Designing a minibinder for TssJ

The target is the type VI secretion system lipoprotein TssJ from an unclassified Aquabacter.

Target sequence: MFLRRPIAASAQLPRAPSRRTFILAAATLLGGCGAAPPPRQTTLGMRILVDSDSNRGPNGQPLPILVRLYALRSDMDFQQTDFLTLFNAEAQALGQSLVSRKEFVIPPGGTEVYVDNLPTEAAFIGVMAAFRSIDQAQWRAIAPLQPGVVNDLQVNVVDLQVVAQVVRVGPKPFALPI

Starting binder sequence: SEMDEIYEEFIENVKYVKERDLFGEVPLTEEMREKLSKVLDSEDPEEVIRNIEDLGELYAMYVVLSQFVDKKKAEQ

Predicted complex (target, then binder):
């Protein structure tokens, strides 16, 4: 049983039970445990909910909406770009900020869910919703990610605005309701 | 279908722009202008639009064109 526990009797070498074994064994056990390296990726659990009355057309009818989600190293370019440049020339608008992107066309009242694994340099999710009445809309939202853990992100499209929030972080993705 | 109203409005707006020779005024990147020009040059724009496979491209053209046409109609 010396176990391995602080026999630090501190033996240095040693072997001897008392102070030498204790100190040495304790130090050895602690030093031997080595810290695990941090996870090399960030997990994103995504849920996008589009309200049944969002994105109205010219006759007042709700329309399907395109939603893009950008994984970003920095939020600056995303915050500073205009809609047309981002929508039609995203590589130009986002440059080196851009890690990856997903896009969906979602009907009124629809939901999209997915899980993605991102490198830890992905520090934000930028969300763009292409409202038909873009000049009157809050068409972008941004959520910071906690690196190296699972982030459960909820995106809501309601009326003329999109909002995004990390609602939970944890060791594994939750099963999002469908 | 869920997309029918988007297709119908997009087709109407393509006709509006084509009939009035307004394509050069639509605010597009060069890449998007090239894609939309294929629709405008078609003898049957409705069939071209309904057969676009990339919904992101379809939606981008639809939103830009809708905003442009709305502004033109409000000017007159």
């Amino acid at each position: 049983m010396f176990l391995r526990r602080p026999i630090a009797a501190s033996a240095q070498l040693p072997r001897a039970p008392s102070r030498r074994t204790f100190i040495l064994a304790a130090a050895t056990l602690l030093g031997g445990c080595g810290a695990a390296p941090p996870p090399r990726q960030t997990t994103l659990g995504m849920r996008i909910l589009v309200d049944s009355d969002s994105n109205r057309g010219p006759n007042g009818q709700p329309l399907p909406i395109l939603v893009r989600l950008y994984a970003l190293r920095s939020d600056m370019d995303f915050q500073q770009t205009d809609f047309l440049t981002l929508f039609n020339a995203e590589a130009q608008a986002l440059g080196q900020s851009l890690v990856s992107r997903k896009e969906f066309v979602i009907p009124p009242g629809g939901t999209e869910v997915y899980v993605d694994n991102l490198p830890t340099e992905a520090a934000f999710i930028g969300v763009m919703a292409a409202f038909r009445s873009i000049d009157q809309a809050q068409w972008r939202a941004i959520a910071p990610l906690q690196p190296g853990v699972v982030n459960d992100l909820q995106v809501n499209v309601v009326d003329l605005q999109v909002v995004a929030q990390v609602v939970r972080v944890g060791p594994k993705p939750f099963a999002l309701p469908i | 279908s869920e997309m029918d109203e988007i297709y119908e409005e997009f087709i109407e707006n393509v006709k509006y722009v084509k009939e009035r020779d307004l394509f050069g005024e639509v605010p597009l990147t060069e890449e998007m202008r090239e894609k939309l020009s294929k629709v405008l040059d078609s003898e049957d724009p409705e069939e071209v639009i309904r057969n676009i496979e990339d919904l992101g491209e379809l939606y981008a053209m639809y939103v830009v064109l809708s905003q442009f046409v709305d502004k033109k109609k409000a000017e007159q």

Every structure and verdict below reflects how a computational model sees the interface, and none comes from an experiment.

1. What do Y59Q and K71P do to the starting binder, our first template? Both lie in helix 4. Y59 hydrogen-bonds to target N55 and the P64 backbone and packs against P64, I65 and L66, while K71 forms a salt bridge with target D135. Prediction: The design ranks far worse, with no reliable binding pose. Glutamine lacks the ring's broad surface, and proline removes the charge and may distort the helix, so either could be responsible.

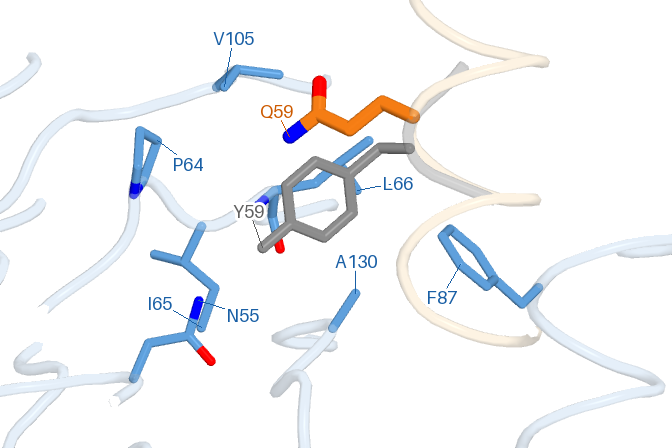
Y59Q overlaid on the template's pose near target N55, P64, I65 and L66, with the old side chain gray, the new one orange and target residues blue. Each close-up shows one of several predicted models, with close polar atoms joined by dashes; the discussion ignores those that don't recur across predictions.

2. How does the binder respond to E5Y and Y62W? E5, in helix 1, lies against target Q61 and L63, and Y62, in helix 4, against target R132. Prediction: The effect is strongly positive, and this design becomes the template. Y5 rests on target P58 and L63, while W62 reaches L63 as well as R132. Although binder I6 and E9 give up some packing, the two rings probably cover this nonpolar patch better.

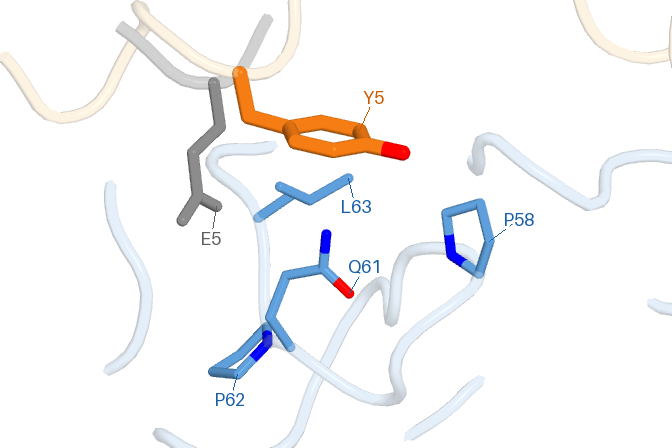
E5Y beside target P58, Q61 and L63.

3. What follows from E2K and L55E? E2, near the start of helix 1, touches target P107, and L55, in helix 4, touches target V105. Prediction: The design ranks better and is the new template. K2 keeps P107, adds target P64 and hydrogen-bonds to the V105 backbone, while E55 still meets V105. Binder Y59 gains a hydrogen bond to the target A130 backbone, and binder D54 no longer sits near the like-charged target E103. Better polar pairing may explain the gain, though neither substitution can claim it alone.

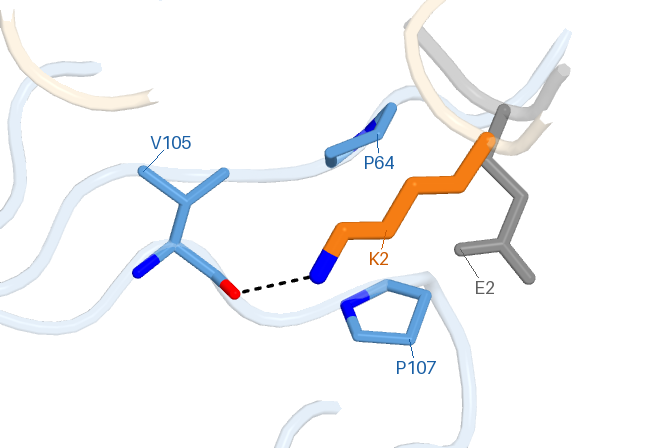
E2K beside target P64, V105 and P107.

4. What if E55L is paired with Y59Q? E55 lies against target V105. Y59 hydrogen-bonds to target N55 and the P64 and A130 backbones, and packs on I65, L66, V105 and A130. Prediction: The pair is strongly deleterious. L55 only grazes V105, and Q59 retains just the P64 hydrogen bond while losing contact with I65 and A130. Glutamine probably fills the tyrosine's site poorly, consistent with design 1.

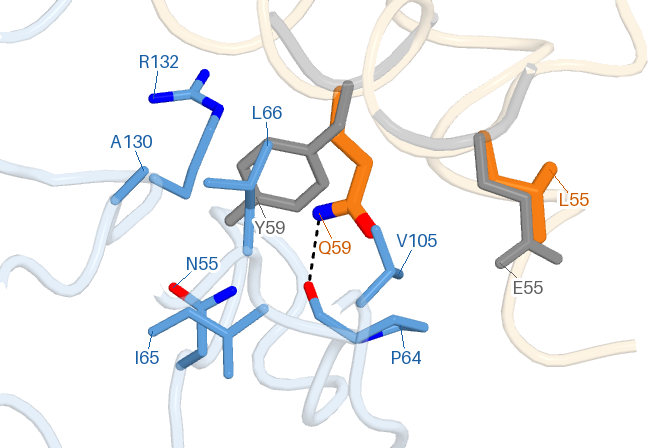
Y59Q and E55L with target N55, P64, I65, L66, V105 and A130.

5. How do K2M and Q67L fare? K2 touches target P64 and P107 and hydrogen-bonds to the V105 backbone. Q67, in helix 4, leans on target I134. Prediction: This design ranks far worse. M2 lies against target P64 and P108 without the hydrogen bond, and L67 touches target L84 and I134. Both positions become nonpolar, but these modest contact changes do not explain so large a drop.

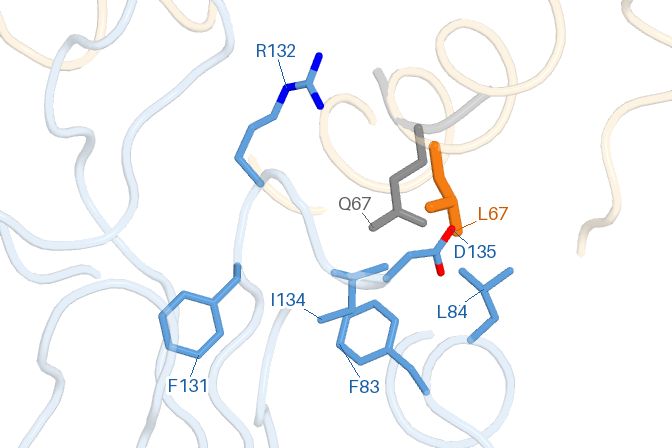
Q67L near target L84, R132 and I134.

6. What is the effect of V64D and D70E in helix 4? V64 packs against target F87, and D70 forms a salt bridge with target R132. Prediction: It is strongly negative, and the model finds no convincing pose. D70E preserves the charge, so the likelier culprit is aspartate, which would be costly to bury against a phenylalanine ring.

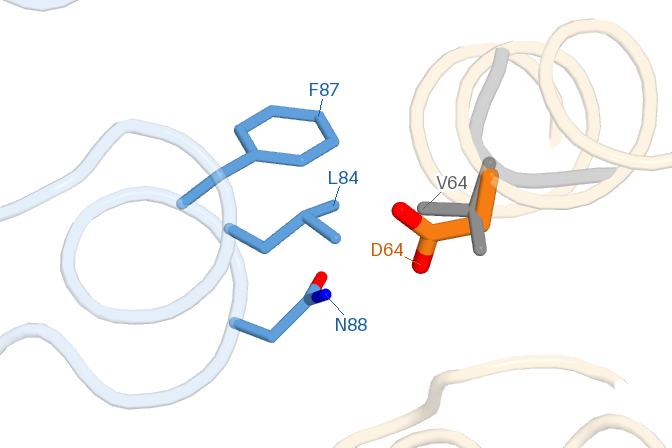
V64D overlaid on the template's pose near target L84, F87 and N88.

7. Where do K2G and T29N lead? K2 contacts target P64, P107 and the V105 backbone, while T29, in a binder loop, rests on target N88. Prediction: The pair is beneficial and is carried forward in the template. G2 merely brushes target L63 and P64, but N29 adds a hydrogen bond to the N88 backbone, and binder V64 now reaches target L84. A better seated loop may be the reason, and lysine's contacts appear dispensable here.

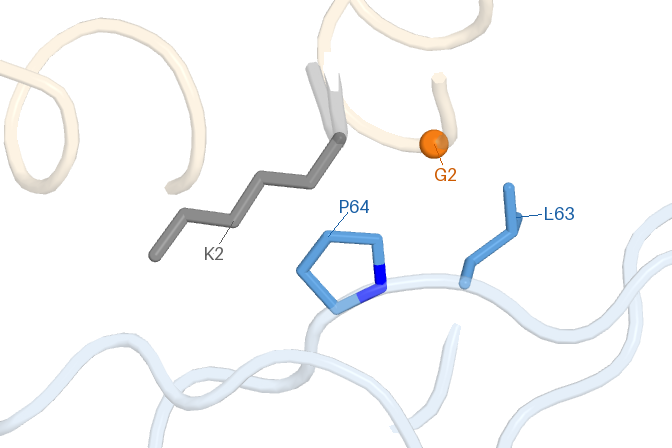
K2G near target L63 and P64, with the previous binder overlaid on the new pose.

8. What happens with Y59R and V63M? Y59 makes its three hydrogen bonds amid target P64, I65, L66, V105 and A130, and V63, one helical turn along, touches target F87. Prediction: The design ranks far worse. M63 spreads over target F83, F87 and A130, but R59 keeps only V105, and binder M3 and I6 leave target P64. A flexible, charged side chain seems ill suited to the tyrosine's largely nonpolar site.

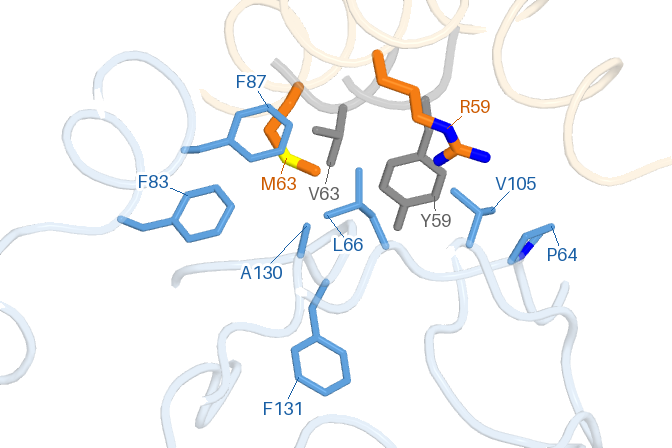
Y59R and V63M with target P64, L66, F83, F87, V105 and A130.

9. How about E9P and P27A? E9, in helix 1, forms a salt bridge with target R132. P27, in the loop, packs against target L84 and hydrogen-bonds through its backbone to N88. Prediction: The effect is strongly negative, leaving no dependable pose. Proline removes the salt bridge and probably disrupts helix 1, while alanine may loosen the loop.

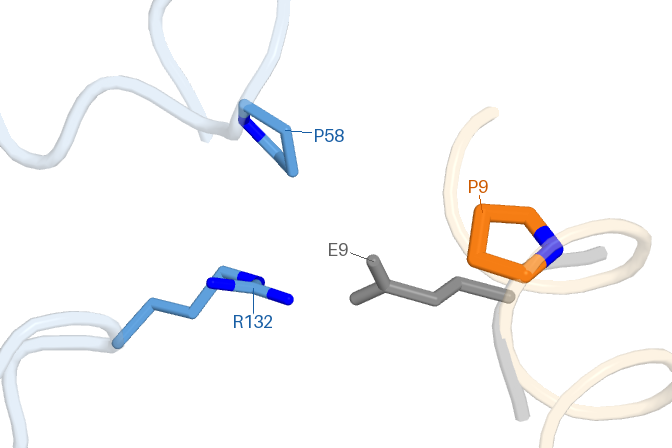
E9P overlaid on the template's pose near target P58 and R132.

10. What comes of Y5F and G56N? Y5 lies against target P58, Q61 and L63, and G56, in helix 4, makes only glancing contact with target L66, E103 and V105. Prediction: The pair is neutral, so the template stays. F5 keeps all three partners, suggesting that the ring matters more than its hydroxyl. N56 hydrogen-bonds to E103 and packs on V105, a gain perhaps offset as binder Y59 loses its packing on target A130.

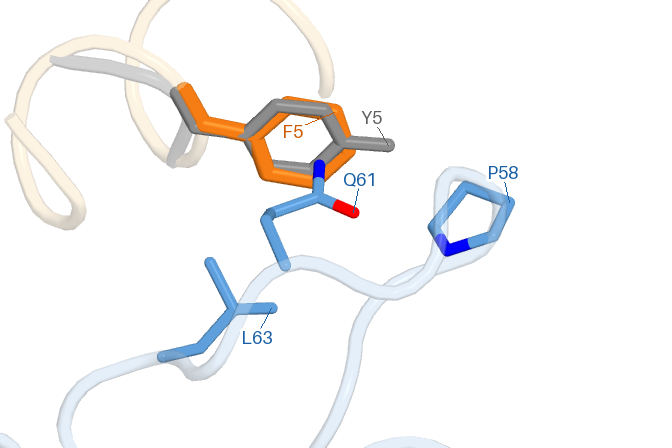
Y5F beside target P58, Q61 and L63.

11. How does the binder take E55L with W62D? E55 scarcely touches target V105, and W62 lies against target L63 and R132. Prediction: It ranks far worse, with no trustworthy pose. Aspartate could in principle pair with arginine, but it cannot replace the ring's broad surface. That loss is the likelier cause, although E55L may contribute.

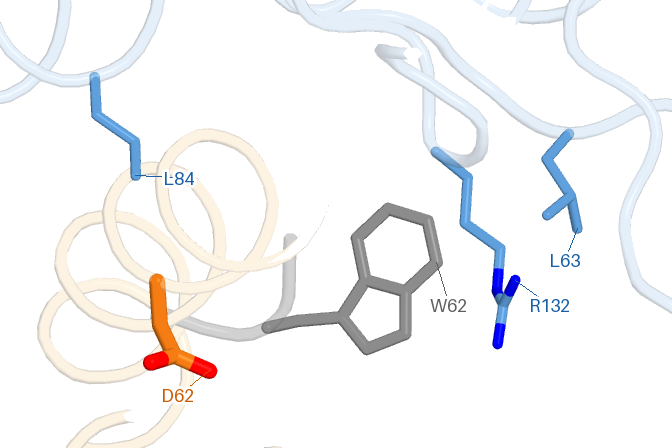
W62D overlaid on the template's pose near target L63, L84 and R132.

12. What results from Y5F with E9A? Y5 covers target P58, Q61 and L63, and E9 pairs with the charge of target R132. Prediction: The combination is strongly deleterious, and no credible pose emerges. Y5F was tolerated in design 10 and alanine suits helices, so suspicion falls on the lost salt bridge.

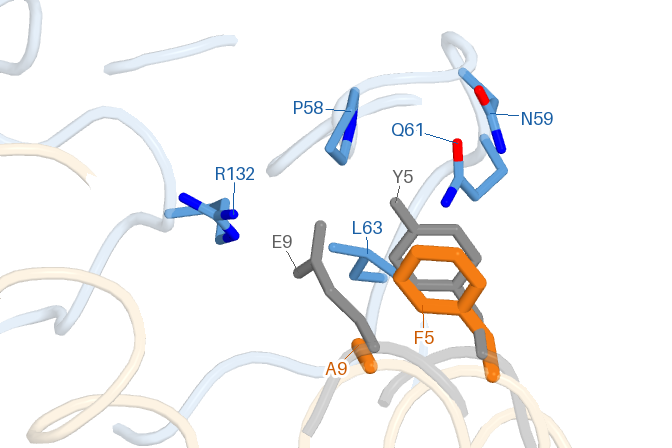
Y5F and E9A with target P58, Q61, L63 and R132.

13. What do L28N and E55M bring? L28, in the loop, just brushes target N88, as E55 does target V105. Prediction: The design ranks worse. N28 has no lasting target contact, and M55 remains peripheral. Binder P27 and Q67 lose hydrogen bonds to target N88 and the F131 backbone, and binder V64 leaves target L84. The damage looks indirect, perhaps because leucine helps position the loop.

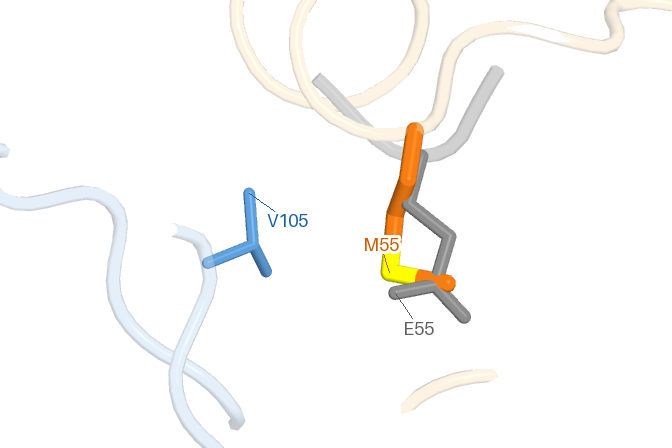
E55M beside target V105.

14. And L28G with A60F? L28 makes light contact with target N88, and A60, in helix 4, sits against target F87. Prediction: The effect is negative. G28 still grazes N88 and F60 touches both F87 and N88, yet the same P27, V64 and Q67 contacts vanish as in design 13. Both designs replace L28, which supports a structural role for it, though the bulky ring could also crowd the site.

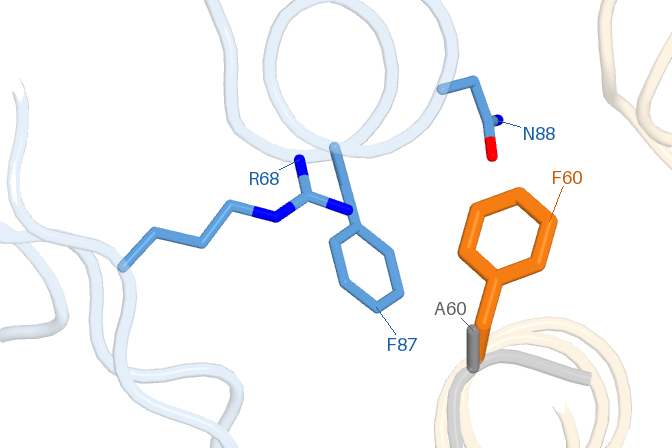
A60F beside target F87 and N88.

15. What happens on making E55K and Y59F? E55 is at the fringe of target V105. Y59 combines extensive packing with hydrogen bonds to target N55 and the P64 and A130 backbones. Prediction: The design ranks far worse, and the binder shifts. K55 packs on V105, and F59 keeps target I65, L66 and V105 but makes no hydrogen bonds. Binder V63 and V64 leave target F87, and binder D54 again nears target E103. The hydroxyl probably helps fix the pose, although the charge reversal may also matter.

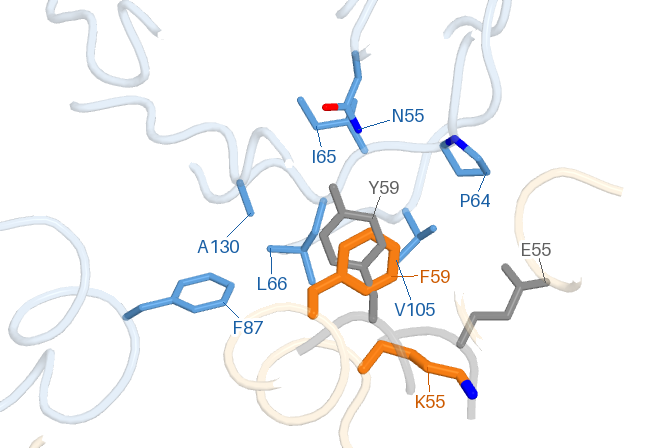
Y59F and E55K with target N55, P64, I65, L66, V105 and A130.

16. How do V63I and Q67F compare with the template? V63 touches target F87, while Q67 packs against target I134 and hydrogen-bonds to the F131 backbone. Prediction: The design ranks about the same and is not kept. I63 holds F87 and adds target R132. F67 trades the hydrogen bond for contact with target L84, which binder P27 and V64 relinquish, so gains and losses may cancel.

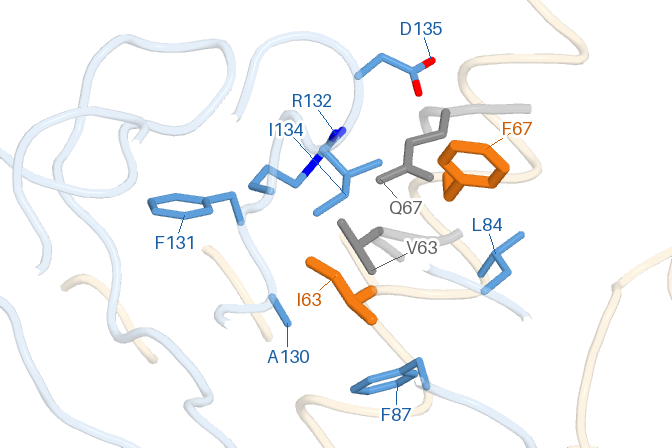
V63I and Q67F with target L84, F87, F131, R132 and I134.

17. What is the effect of G2E and Q67N? G2 skims target L63 and P64, and Q67 contacts target I134 and the F131 backbone. Prediction: It is neutral, and the template is unchanged. E2 touches target P107, while N67 stays on I134 and hydrogen-bonds to the R132 and I134 backbones instead. The shorter amide apparently finds equivalent partners.

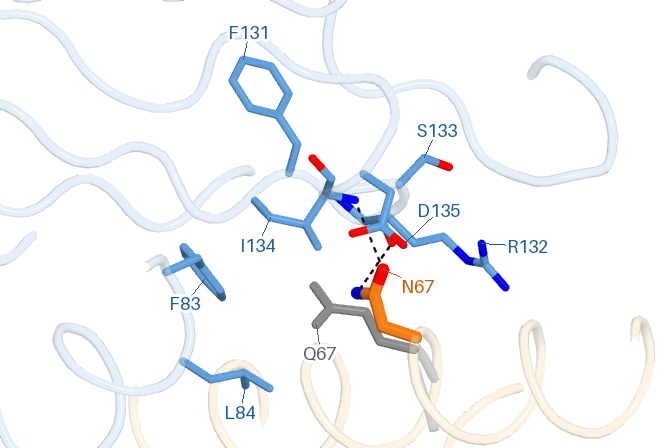
Q67N near target F131, R132 and I134.

Design 7 is the best overall, ranking far better than the start with a confidently predicted interface. It carries E2G, E5Y, T29N, L55E and Y62W.

Final binder sequence: SGMDYIYEEFIENVKYVKERDLFGEVPLNEEMREKLSKVLDSEDPEEVIRNIEDEGELYAMWVVLSQFVDKKKAEQ

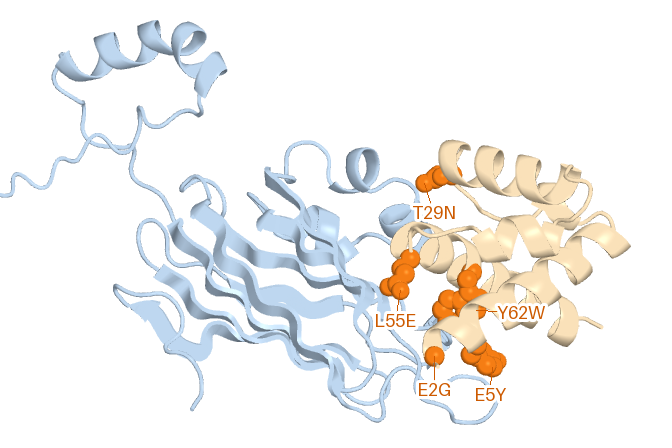
The final complex, with the target pale blue, the binder pale orange and side chains that differ from the start as orange spheres.

The predictions favor a binder centered on Y59, its ring among target P64, I65, L66, V105 and A130 and its hydroxyl available for hydrogen bonding. They also favor aromatic rings at binder positions 5 and 62 around target L63, acidic residues at 9 and 70 for target R132, and compact nonpolar residues at 60, 63 and 64 against target F87. The binder's P27, L28, N29 loop appears to suit target L84 and N88. Binder positions 2 and 67 accept several side chains, though M2 with L67 fares badly.

Because substitutions came in pairs, individual roles remain inferences. With that caveat, the predictions argue against replacing binder Y59, L28 or E55, removing the charge at 9, putting aspartate at 62 or 64, and introducing proline into the contacting helices.